# Editing a minibinder against a Thermotoga rubrerythrin-domain protein

The target is a rubrerythrin diiron-binding domain-containing protein from Thermotoga: MSMFSAKELLNIAVRVEKEGEEFYRKIAERFTQPDIKEFFSYMSRQEAEHARTFEKIGEEVGAKEETYLDMEDTEEYLKSFVEGKFFPSPEVMERYLKEKSVEEAIDFSISVEKETIIFYYEILELLKNEKARSLVKGIIEQEKQHVVKLLRIKGMIT

The starting binder is a helical miniprotein of 79 residues: GQEEAEELIEAAADLVFILLLLLDEGVPDDEPVEELESSFEKLVEKFGRQDNPSDRARRRFAFLRALFAKLIRRFEARQ

In silico complex, binder last:
């Protein structure tokens, strides 16, 4: 049985947020519409802030606070999660951003945000520290707002 | 093909996401949860009929299926 510490999952969350920061920054750079550029620039800055918050949480939790997932399916889904990365390879990402419409980029962003929220609920399940839990809950609420904002923008361009 | 597998994965993620939101807000009635279960079983059947999906697609779907099952067990434990 594979076990993941809360710190290991928090380190993965930092990587996810940094990948999201880069993704949204690249989207902002590729579109010319000022409102779209500013929106994705804002999303990129929020992902950067979340990465710093997860780093801070990891420092407060420390290596000694370990939480194990004892459910029968835990090993399989954590393996697929850790190995499967949220964002495509650099080559696929470059082609995607060159070949996709604004609507397609928004749809992909919504999908990534939903998977990110799913992952952060799993982190919340493992955390015991109430300050860390409060910070993760705050990030989850902000990521939910990202989905709402992405859906609103999608509705405006259809 | 690969495009259909991706659509099934997105649908599975949607169902997991909805179930998470329902459970986060409280203990939902049985009927909405039963509808999500029925919908997820159909996705499992459709994904199982995919011809040679990529390793990445298989792992993502397995993750979502395992998580959905975990969330259902959490709902049942609250009953």
């Amino acid at each position: 049985m594979s076990m993941f510490s809360a710190k290991e999952l928090l380190n993965i969350a930092v990587r996810v947020e940094k990948e999201g920061e880069e993704f949204y920054r690249k989207i902002a750079e590729r579109f010319t519409q000022p409102d779209i550029k500013e929106f994705f620039s804002y999303m990129s800055r929020q992902e950067a802030e979340h990465a710093r918050t997860f780093e801070k949480i990891g420092e407060e939790v420390g290596a000694k606070e370990e939480t194990y997932l004892d459910m029968e399916d835990t090993e399989e889904y954590l393996k697929s999660f850790v190995e499967g990365k949220f964002f495509p390879s650099p080559e696929v990402m470059e082609r995607y951003l060159k070949e996709k419409s604004v609507e397609e980029a928004i749809d992909f962003s919504i999908s990534v945000e939903k998977e990110t929220i799913i992952f952060y609920y799993e982190i919340l399940e493992l955390l015991k520290n109430e300050k860390a839990r409060s910070l993760v809950k705050g990030i989850i609420e902000q990521e939910k707002q990202h989905v709402v904002k992405l859906l609103r923008i999608k509705g405006m361009i259809t | 093909g690969q495009e259909e597998a991706e659509e099934l994965i997105e649908a599975a993620a949607d169902l997991v996401f909805i179930l998470l939101l329902l459970l986060d807000e409280g203990v939902p009635d049985d009927e909405p949860v039963e509808e999500l279960e029925s919908s997820f079983e159909k996705l499992v059947e459709k994904f199982g009929r995919q011809d040679n999906p990529s390793d990445r697609a298989r792992r993502r779907f397995a993750f979502l299926r395992a998580l959905f099952a975990k969330l259902i067990r959490r709902f049942e434990a609250r009953q």

The binder's first and third helices face a largely helical site on the target. Its hydrophobic side chains meet the target's Tyr77, Ile117, Ile118 and Tyr121, while its charged ones pair with Lys114, Glu115, Glu122, Glu125 and Lys144. All structures here are predicted, and every binding outcome is computed from them rather than measured.

Each step edits the current lead, the best binder so far, and is compared with it.

## Step 1: F17I, R60S and K70L

What happens to affinity when F17I, R60S and K70L enter the binder? Phe17, in helix 1, rests against the target's Lys114 and Ile117. In helix 3, Arg60 pairs with the target's Glu115, and Lys70 with Glu122 while touching Met71.

Predicted affinity falls, and the edits are dropped. The variant cannot be placed reliably. Losing an aromatic ring and positive charges facing acidic partners could all contribute.

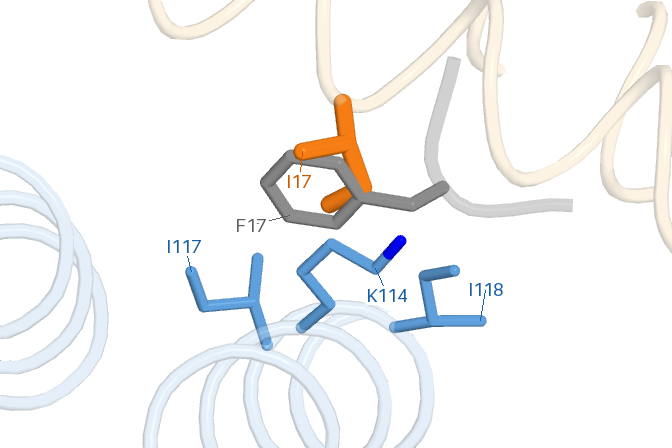
F17I is shown with the old side chain in gray, the new in orange and the target's Lys114, Ile117 and Ile118 in blue. Only one of the repeated predictions is pictured each time, with dashes for its possible hydrogen bonds; only those that persist from model to model count as bonds in the text.

## Step 2: F63P, L67A and K70R

What do F63P, L67A and K70R do to the interaction? Along helix 3, Phe63 contacts the target's Tyr77 and Ile118, Leu67 grazes Ile118 and Glu122, and Lys70 pairs with Glu122.

They loosen the predicted interaction greatly and are discarded. No dependable complex emerges. Proline within a helix is a plausible culprit, though its effect is not isolated.

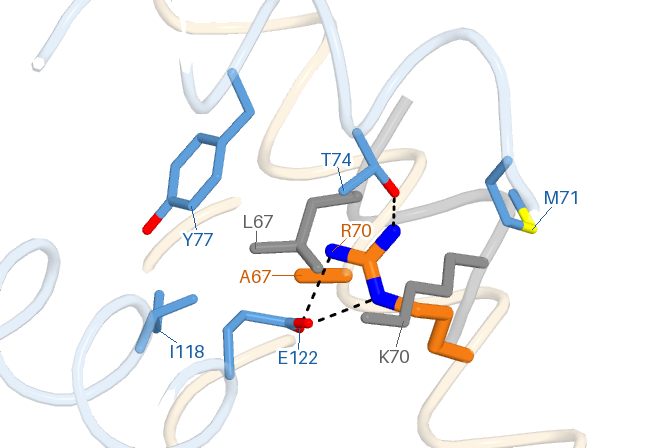
K70R and L67A appear with the target's Met71, Tyr77, Ile118 and Glu122.

## Step 3: F63R and A66L

Are F63R and A66L expected to enhance or reduce affinity? Phe63 lies against the target's Tyr77 and Ile118, and Ala66, a turn further along, against Asp73.

They are expected to reduce it, so the starting design stays. The binding position becomes uncertain, leaving no contacts to explain the loss.

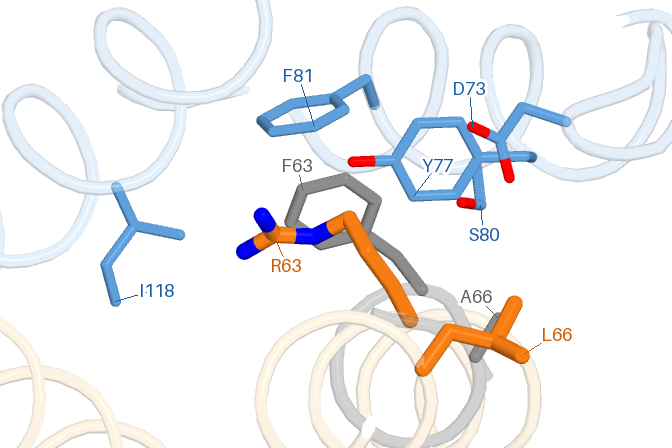
F63R and A66L appear with the target's Asp73, Tyr77 and Ile118.

## Step 4: R56Y and L67A

How does affinity respond to R56Y and L67A? Arg56, early in helix 3, hydrogen-bonds to the backbone of the target's Lys85. Leu67 only brushes Ile118 and Glu122.

Predicted affinity rises sharply, and both edits join the current lead. Tyr56 hydrogen-bonds to the backbone of the target's Phe86 and nestles against Phe86, Phe87, Pro88 and Phe108. Ala67 just reaches Ile118. Tyrosine probably suits this ring-rich patch, and alanine may let the helix settle closer, but their shares are not separated here.

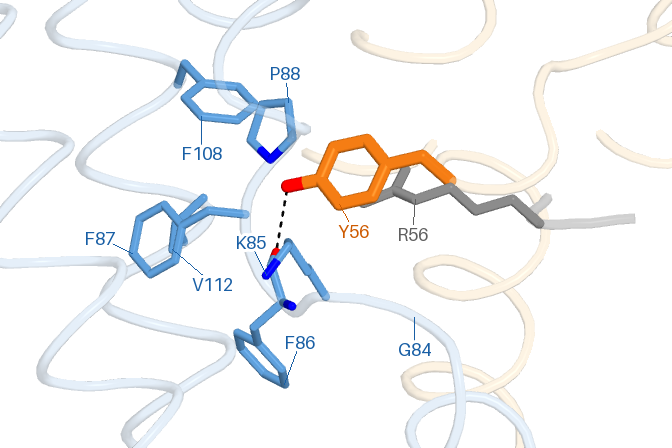
R56Y appears with the target's Lys85, Phe86, Phe87, Pro88 and Phe108.

## Step 5: R59F

What does R59F do to the interaction? Arg59, a turn beyond the binder's Tyr56, makes only glancing contact with the target's Ser80 and Lys85.

It tightens the modelled interaction and is kept. Phe59 lies against the target's Ser80, Gly84, Lys85 and Phe86. A flat ring probably covers this helix end and loop better than a flexible chain, and it removes a positive charge near Lys85.

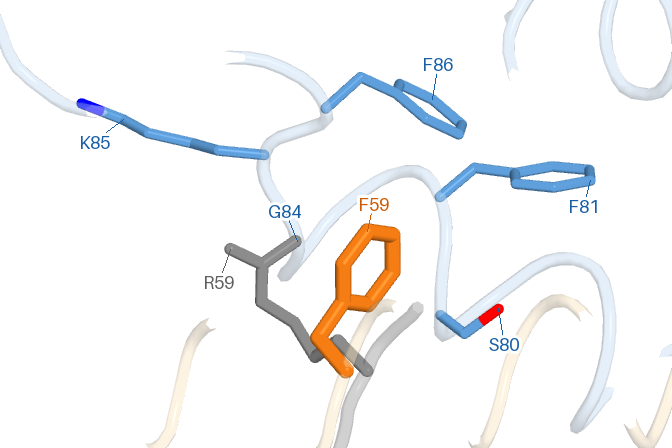
R59F appears with the target's Ser80, Gly84, Lys85 and Phe86.

## Step 6: F17T

Should F17T enhance or reduce affinity? The binder's Phe17 covers the target's Ile117 and part of Lys114.

It is expected to reduce affinity, and Phe17 stays. Threonine scarcely reaches the target's Lys114 and Ile118, and loses Ile117. It seems too short to bury this surface.

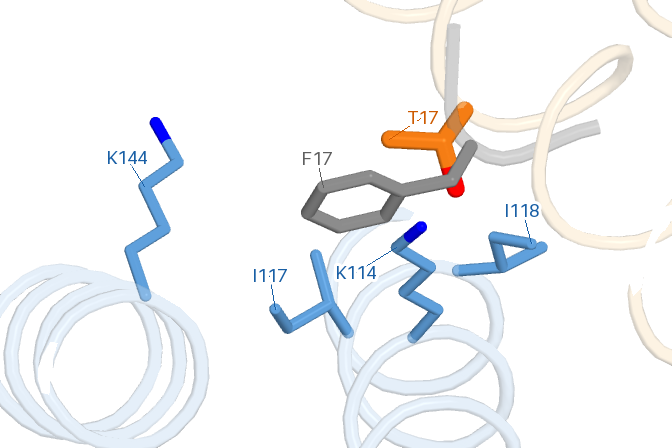
F17T appears with the target's Lys114, Ile117 and Ile118.

## Step 7: K70R

What happens to affinity with K70R? In the current lead, Lys70 touches the target's Tyr77 and forms salt bridges with Glu122 and Glu125.

Predicted affinity falls steeply, so lysine remains. Arg70 keeps the target's Glu122 but loses Tyr77 and Glu125. With the charge unchanged, the likely problem is the fit of arginine's broader tip.

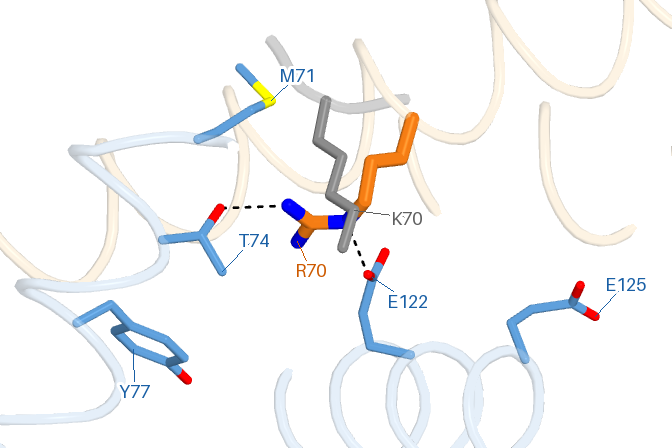
K70R appears with the target's Tyr77, Glu122 and Glu125.

## Step 8: A67L

How does A67L affect the interaction? The binder's Ala67 sits at the edge of contact with the target's Tyr77 and Ile118.

The predicted interaction loosens greatly, and Ala67 stays. With leucine restored, no trustworthy binding position is found. The current lead probably has little room here, which suggests that L67A mattered in step 4.

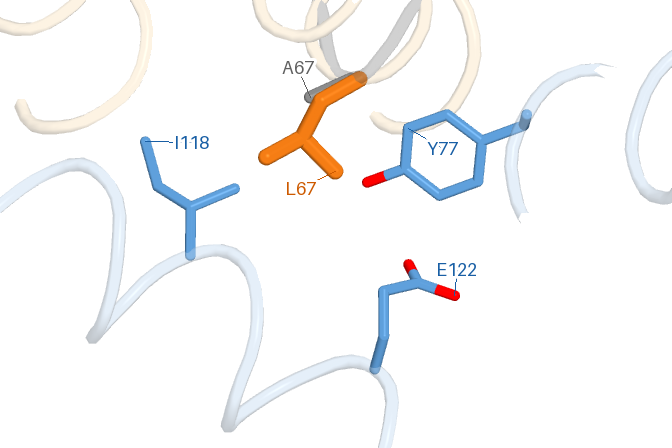
A67L is overlaid on the earlier design's pose beside the target's Tyr77, Ile118 and Glu122.

## Step 9: S39Q and F63R

Are S39Q and F63R expected to be enhancing or reducing? Ser39, in helix 2, has no lasting target contact. Phe63 now meets the target's Tyr77, Phe86, Glu115, Ile118 and Phe119.

They are expected to be neither, and are not adopted. Gln39 also stays clear of the target. Arg63 lies along the target's Tyr77, Ser80, Phe81 and Phe86 and hydrogen-bonds to the backbone of Ser80 and Lys85. These gains may offset the hydrophobic contacts given up.

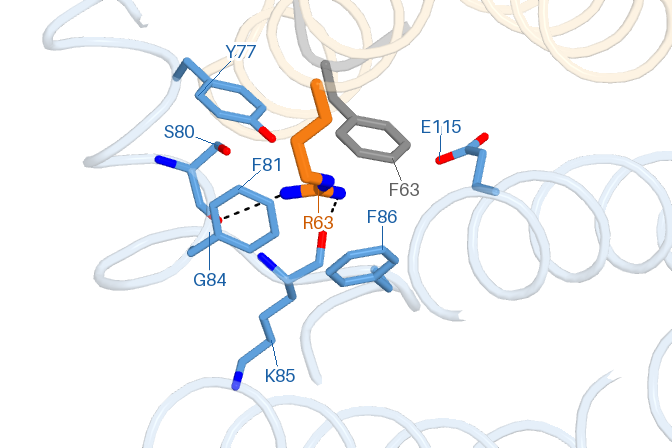
F63R appears with the target's Tyr77, Ser80, Phe81, Lys85 and Phe86.

## Step 10: E6I and D24P

Where does affinity go with E6I and D24P? Near opposite ends of helix 1, Glu6 touches the target's Phe108, and Asp24 leans on and hydrogen-bonds to Tyr121.

Predicted affinity drops a long way, and neither edit is kept. Neither new residue holds a contact with the target. Proline cannot replace aspartate's hydrogen bond and may distort the helix, though E6I could share the blame.

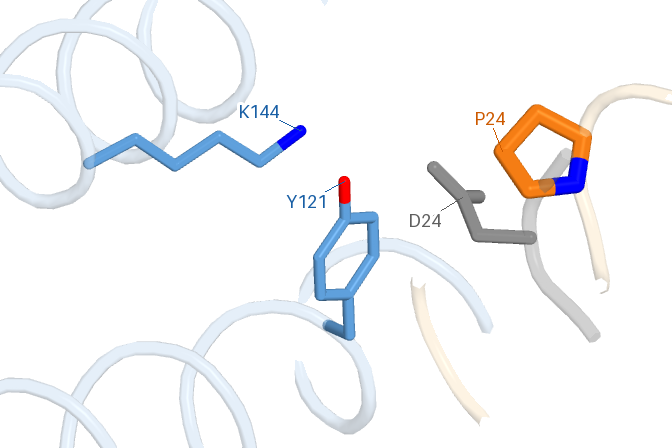
D24P appears with the target's Tyr121 and Lys144.

## Step 11: L20A, F63R and A66L

What do L20A, F63R and A66L do to the interaction? Leu20, in helix 1, contacts the target's Ile118 and Tyr121. Phe63 sits among Tyr77, Phe86, Glu115, Ile118 and Phe119, and Ala66 touches Tyr77.

They tighten the predicted interaction, and all enter the current lead. Ala20 retains the target's Tyr121, Arg63 meets Tyr77, Phe81 and Phe86, and Leu66 reaches Glu76 as well as Tyr77. No single edit can take the credit. F63R with A66L lowered predicted affinity in step 3, so their value apparently depends on the surrounding residues.

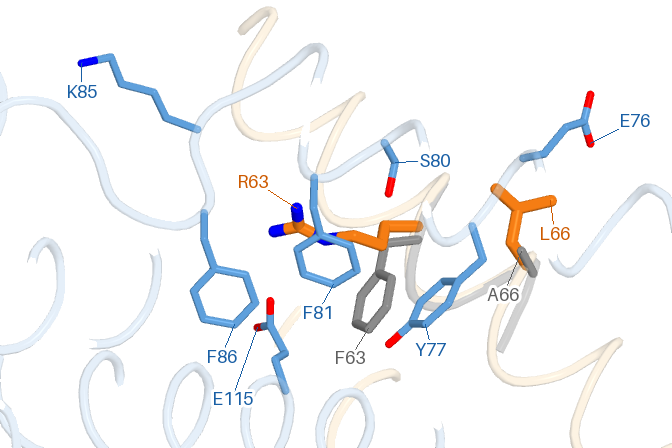
F63R and A66L appear with the target's Glu76, Tyr77, Phe81 and Phe86.

## Step 12: L21M, R60K and L64F

Should L21M, R60K and L64F enhance or reduce affinity? Leu21 skims the target's Tyr121 and Lys144, and Leu64 skims Glu115 and Ile118. Arg60 touches Phe108, hydrogen-bonds to Ser111 and pairs with Glu115.

They are expected to reduce it greatly and are set aside. Met21 and Phe64 make fuller contact with the same neighbours, but Lys60 keeps only the salt bridge, and the binder's Tyr56 loses its hydrogen bond to the target's Phe86. Extra bulk may shift the binder, or lysine may replace arginine poorly.

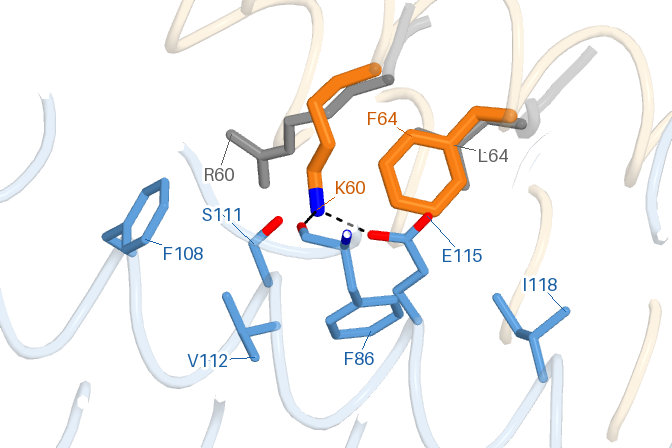
R60K and L64F appear with the target's Phe108, Ser111, Glu115 and Ile118.

## Step 13: F17Y and G48P

What happens to affinity when F17Y and G48P are introduced? Phe17 rests against the target's Lys114 and Ile117, while Gly48, in helix 2, is outside the interface.

Predicted affinity holds about steady, and the current lead is unchanged. Tyr17 keeps the same partners, and Pro48 finds none. The ring seems to be what counts at position 17, with little evident benefit from a hydroxyl.

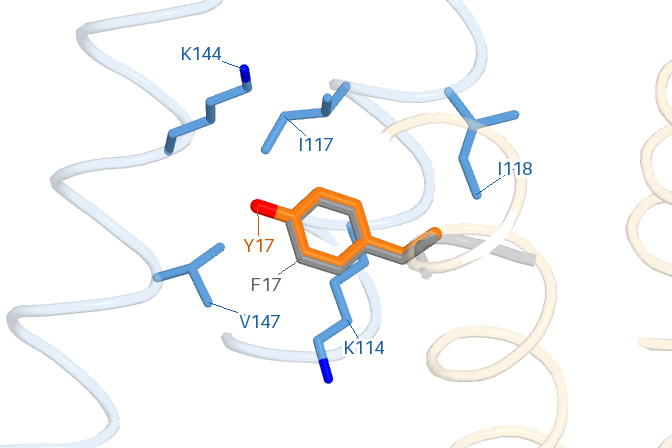
F17Y appears with the target's Lys114, Ile117 and Ile118.

## Step 14: E6Q, R60N and A67V

How do E6Q, R60N and A67V change the interaction? Glu6 now hydrogen-bonds to the target's Tyr96 and pairs with Lys100. Arg60 engages Phe108, Ser111 and Glu115, and Ala67 touches Tyr77.

They loosen the predicted interaction severely and are discarded. The complex cannot be modelled with confidence. Removing salt-bridging charges and putting branched valine in an apparently tight space are both plausible causes.

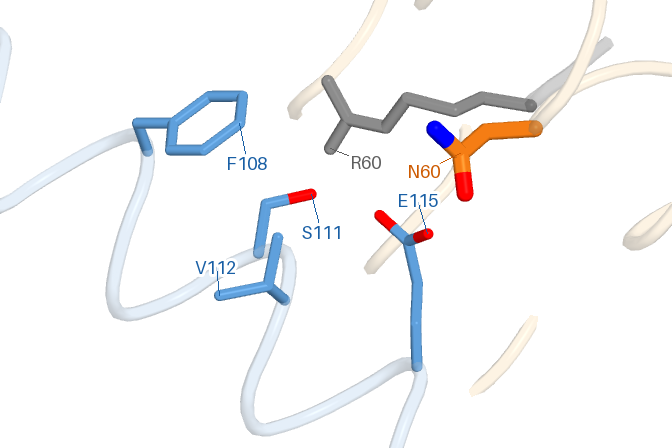
R60N is overlaid on the earlier design's pose beside the target's Phe108, Ser111 and Glu115.

## Step 15: V16K, R74M and R78Q

Are V16K, R74M and R78Q expected to enhance or reduce affinity? Val16, in helix 1, contacts the target's Ile118. Late in helix 3, Arg74 pairs with the target's Glu122 and touches Glu125, which Arg78 just reaches.

They are expected to reduce it greatly, and none is retained. The variant has no reliable placement. A charge against the target's Ile118 may be costly, as may stripping positive charge from beside its glutamates.

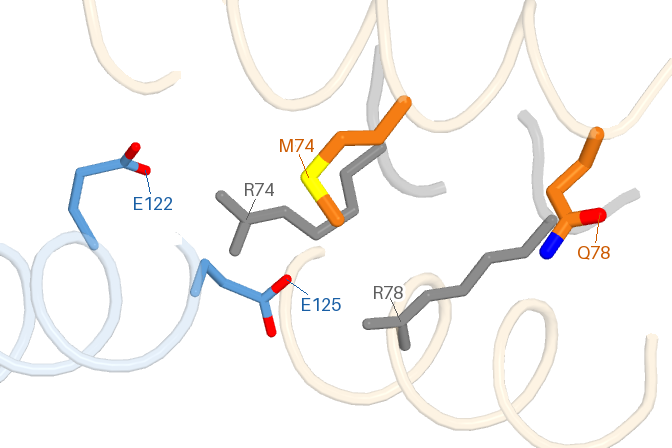
R74M and R78Q are overlaid on the earlier design's pose beside the target's Glu122 and Glu125.

## Step 16: E10Y and L66V

How does affinity respond to E10Y and L66V? Glu10, in helix 1, presses against the target's similarly charged Asp107. Leu66 contacts Glu76 and Tyr77.

Predicted affinity rises, and both edits join the current lead. Tyr10 spreads over the target's Asp107, Phe108 and Ser111, while Val66 meets Glu72 and Tyr77. Replacing charge repulsion with aromatic contact is a likely benefit, although valine may also contribute.

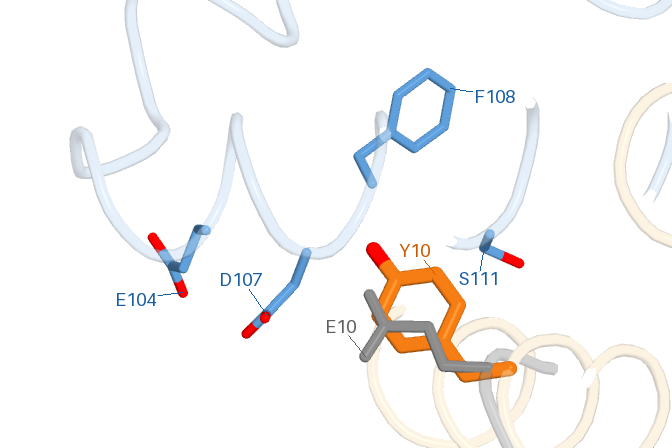
E10Y appears with the target's Asp107, Phe108 and Ser111.

## Step 17: R63Q and R73L

What do R63Q and R73L do to the interaction? Arg63 lies along the target's Tyr77, Ser80, Phe81 and Phe86 and hydrogen-bonds to the backbone of Ser80 and Lys85. The binder's Arg73 forms salt bridges with the target's Asp70 and Glu72.

They loosen the modelled interaction greatly and are dropped. Gln63 keeps only the target's Ser80, and Leu73 merely grazes the target's Asp73. Glutamine probably lacks the reach for the backbone bonds, and leucine offers the acidic loop no charge.

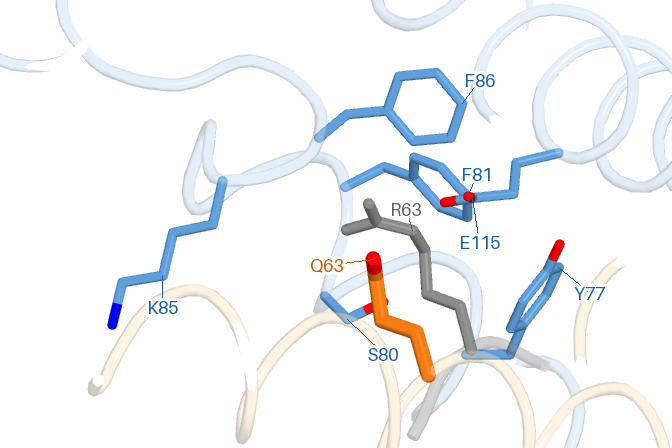
R63Q appears with the target's Tyr77, Ser80, Phe81, Lys85 and Phe86.

## The resulting design

The best design overall comes from step 16: GQEEAEELIYAAADLVFILALLLDEGVPDDEPVEELESSFEKLVEKFGRQDNPSDYARFRFARLRVAFAKLIRRFEARQ

It carries E10Y, L20A, R56Y, R59F, F63R, A66V and L67A. Its interface is modelled with confidence, and it is predicted to bind far better than the starting design.

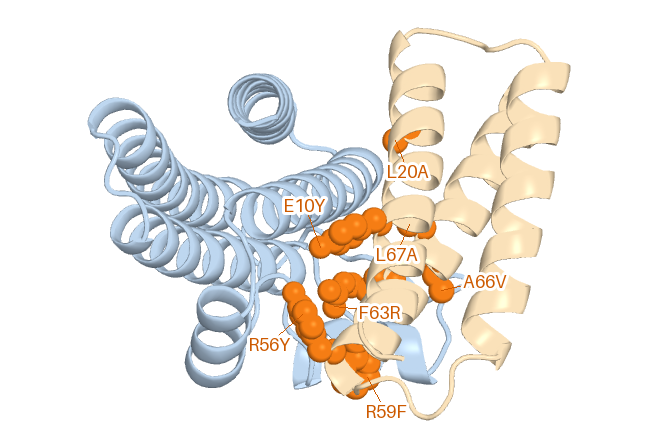
The final complex shows the target in pale blue, the binder in pale orange and side chains that differ from the start as orange spheres.

## What does this target want from a binder?

The predictions favor aromatic binder residues at several sites: tyrosine at 56 against the target's Phe86 to Pro88 and Phe108, phenylalanine at 59 near Ser80 and Gly84, and phenylalanine or tyrosine at 17 over Lys114 and Ile117. Tyrosine at 10, beside the target's Asp107, is also favored, though it was tested only with another edit.

Near the target's Tyr77, Ile118 and Tyr121, the favored design uses compact side chains: valine at 16 and 66, and alanine at 20 and 67. The evidence is clearest for Ala67.

Around these, the predictions favor complementary charges. The binder's Arg58, Arg60, Lys70 and Arg73 pair with target acids, while its Asp14 and Asp24 meet the target's Lys114 and Lys144. Arginine at 63 can reach the target's backbone at Ser80 and Lys85, but its value depends on context.

The predictions argue against leucine at 67, a short side chain at 17 and arginine in place of Lys70. Less directly, they discourage proline in the contacting helices and the removal of charges that form salt bridges.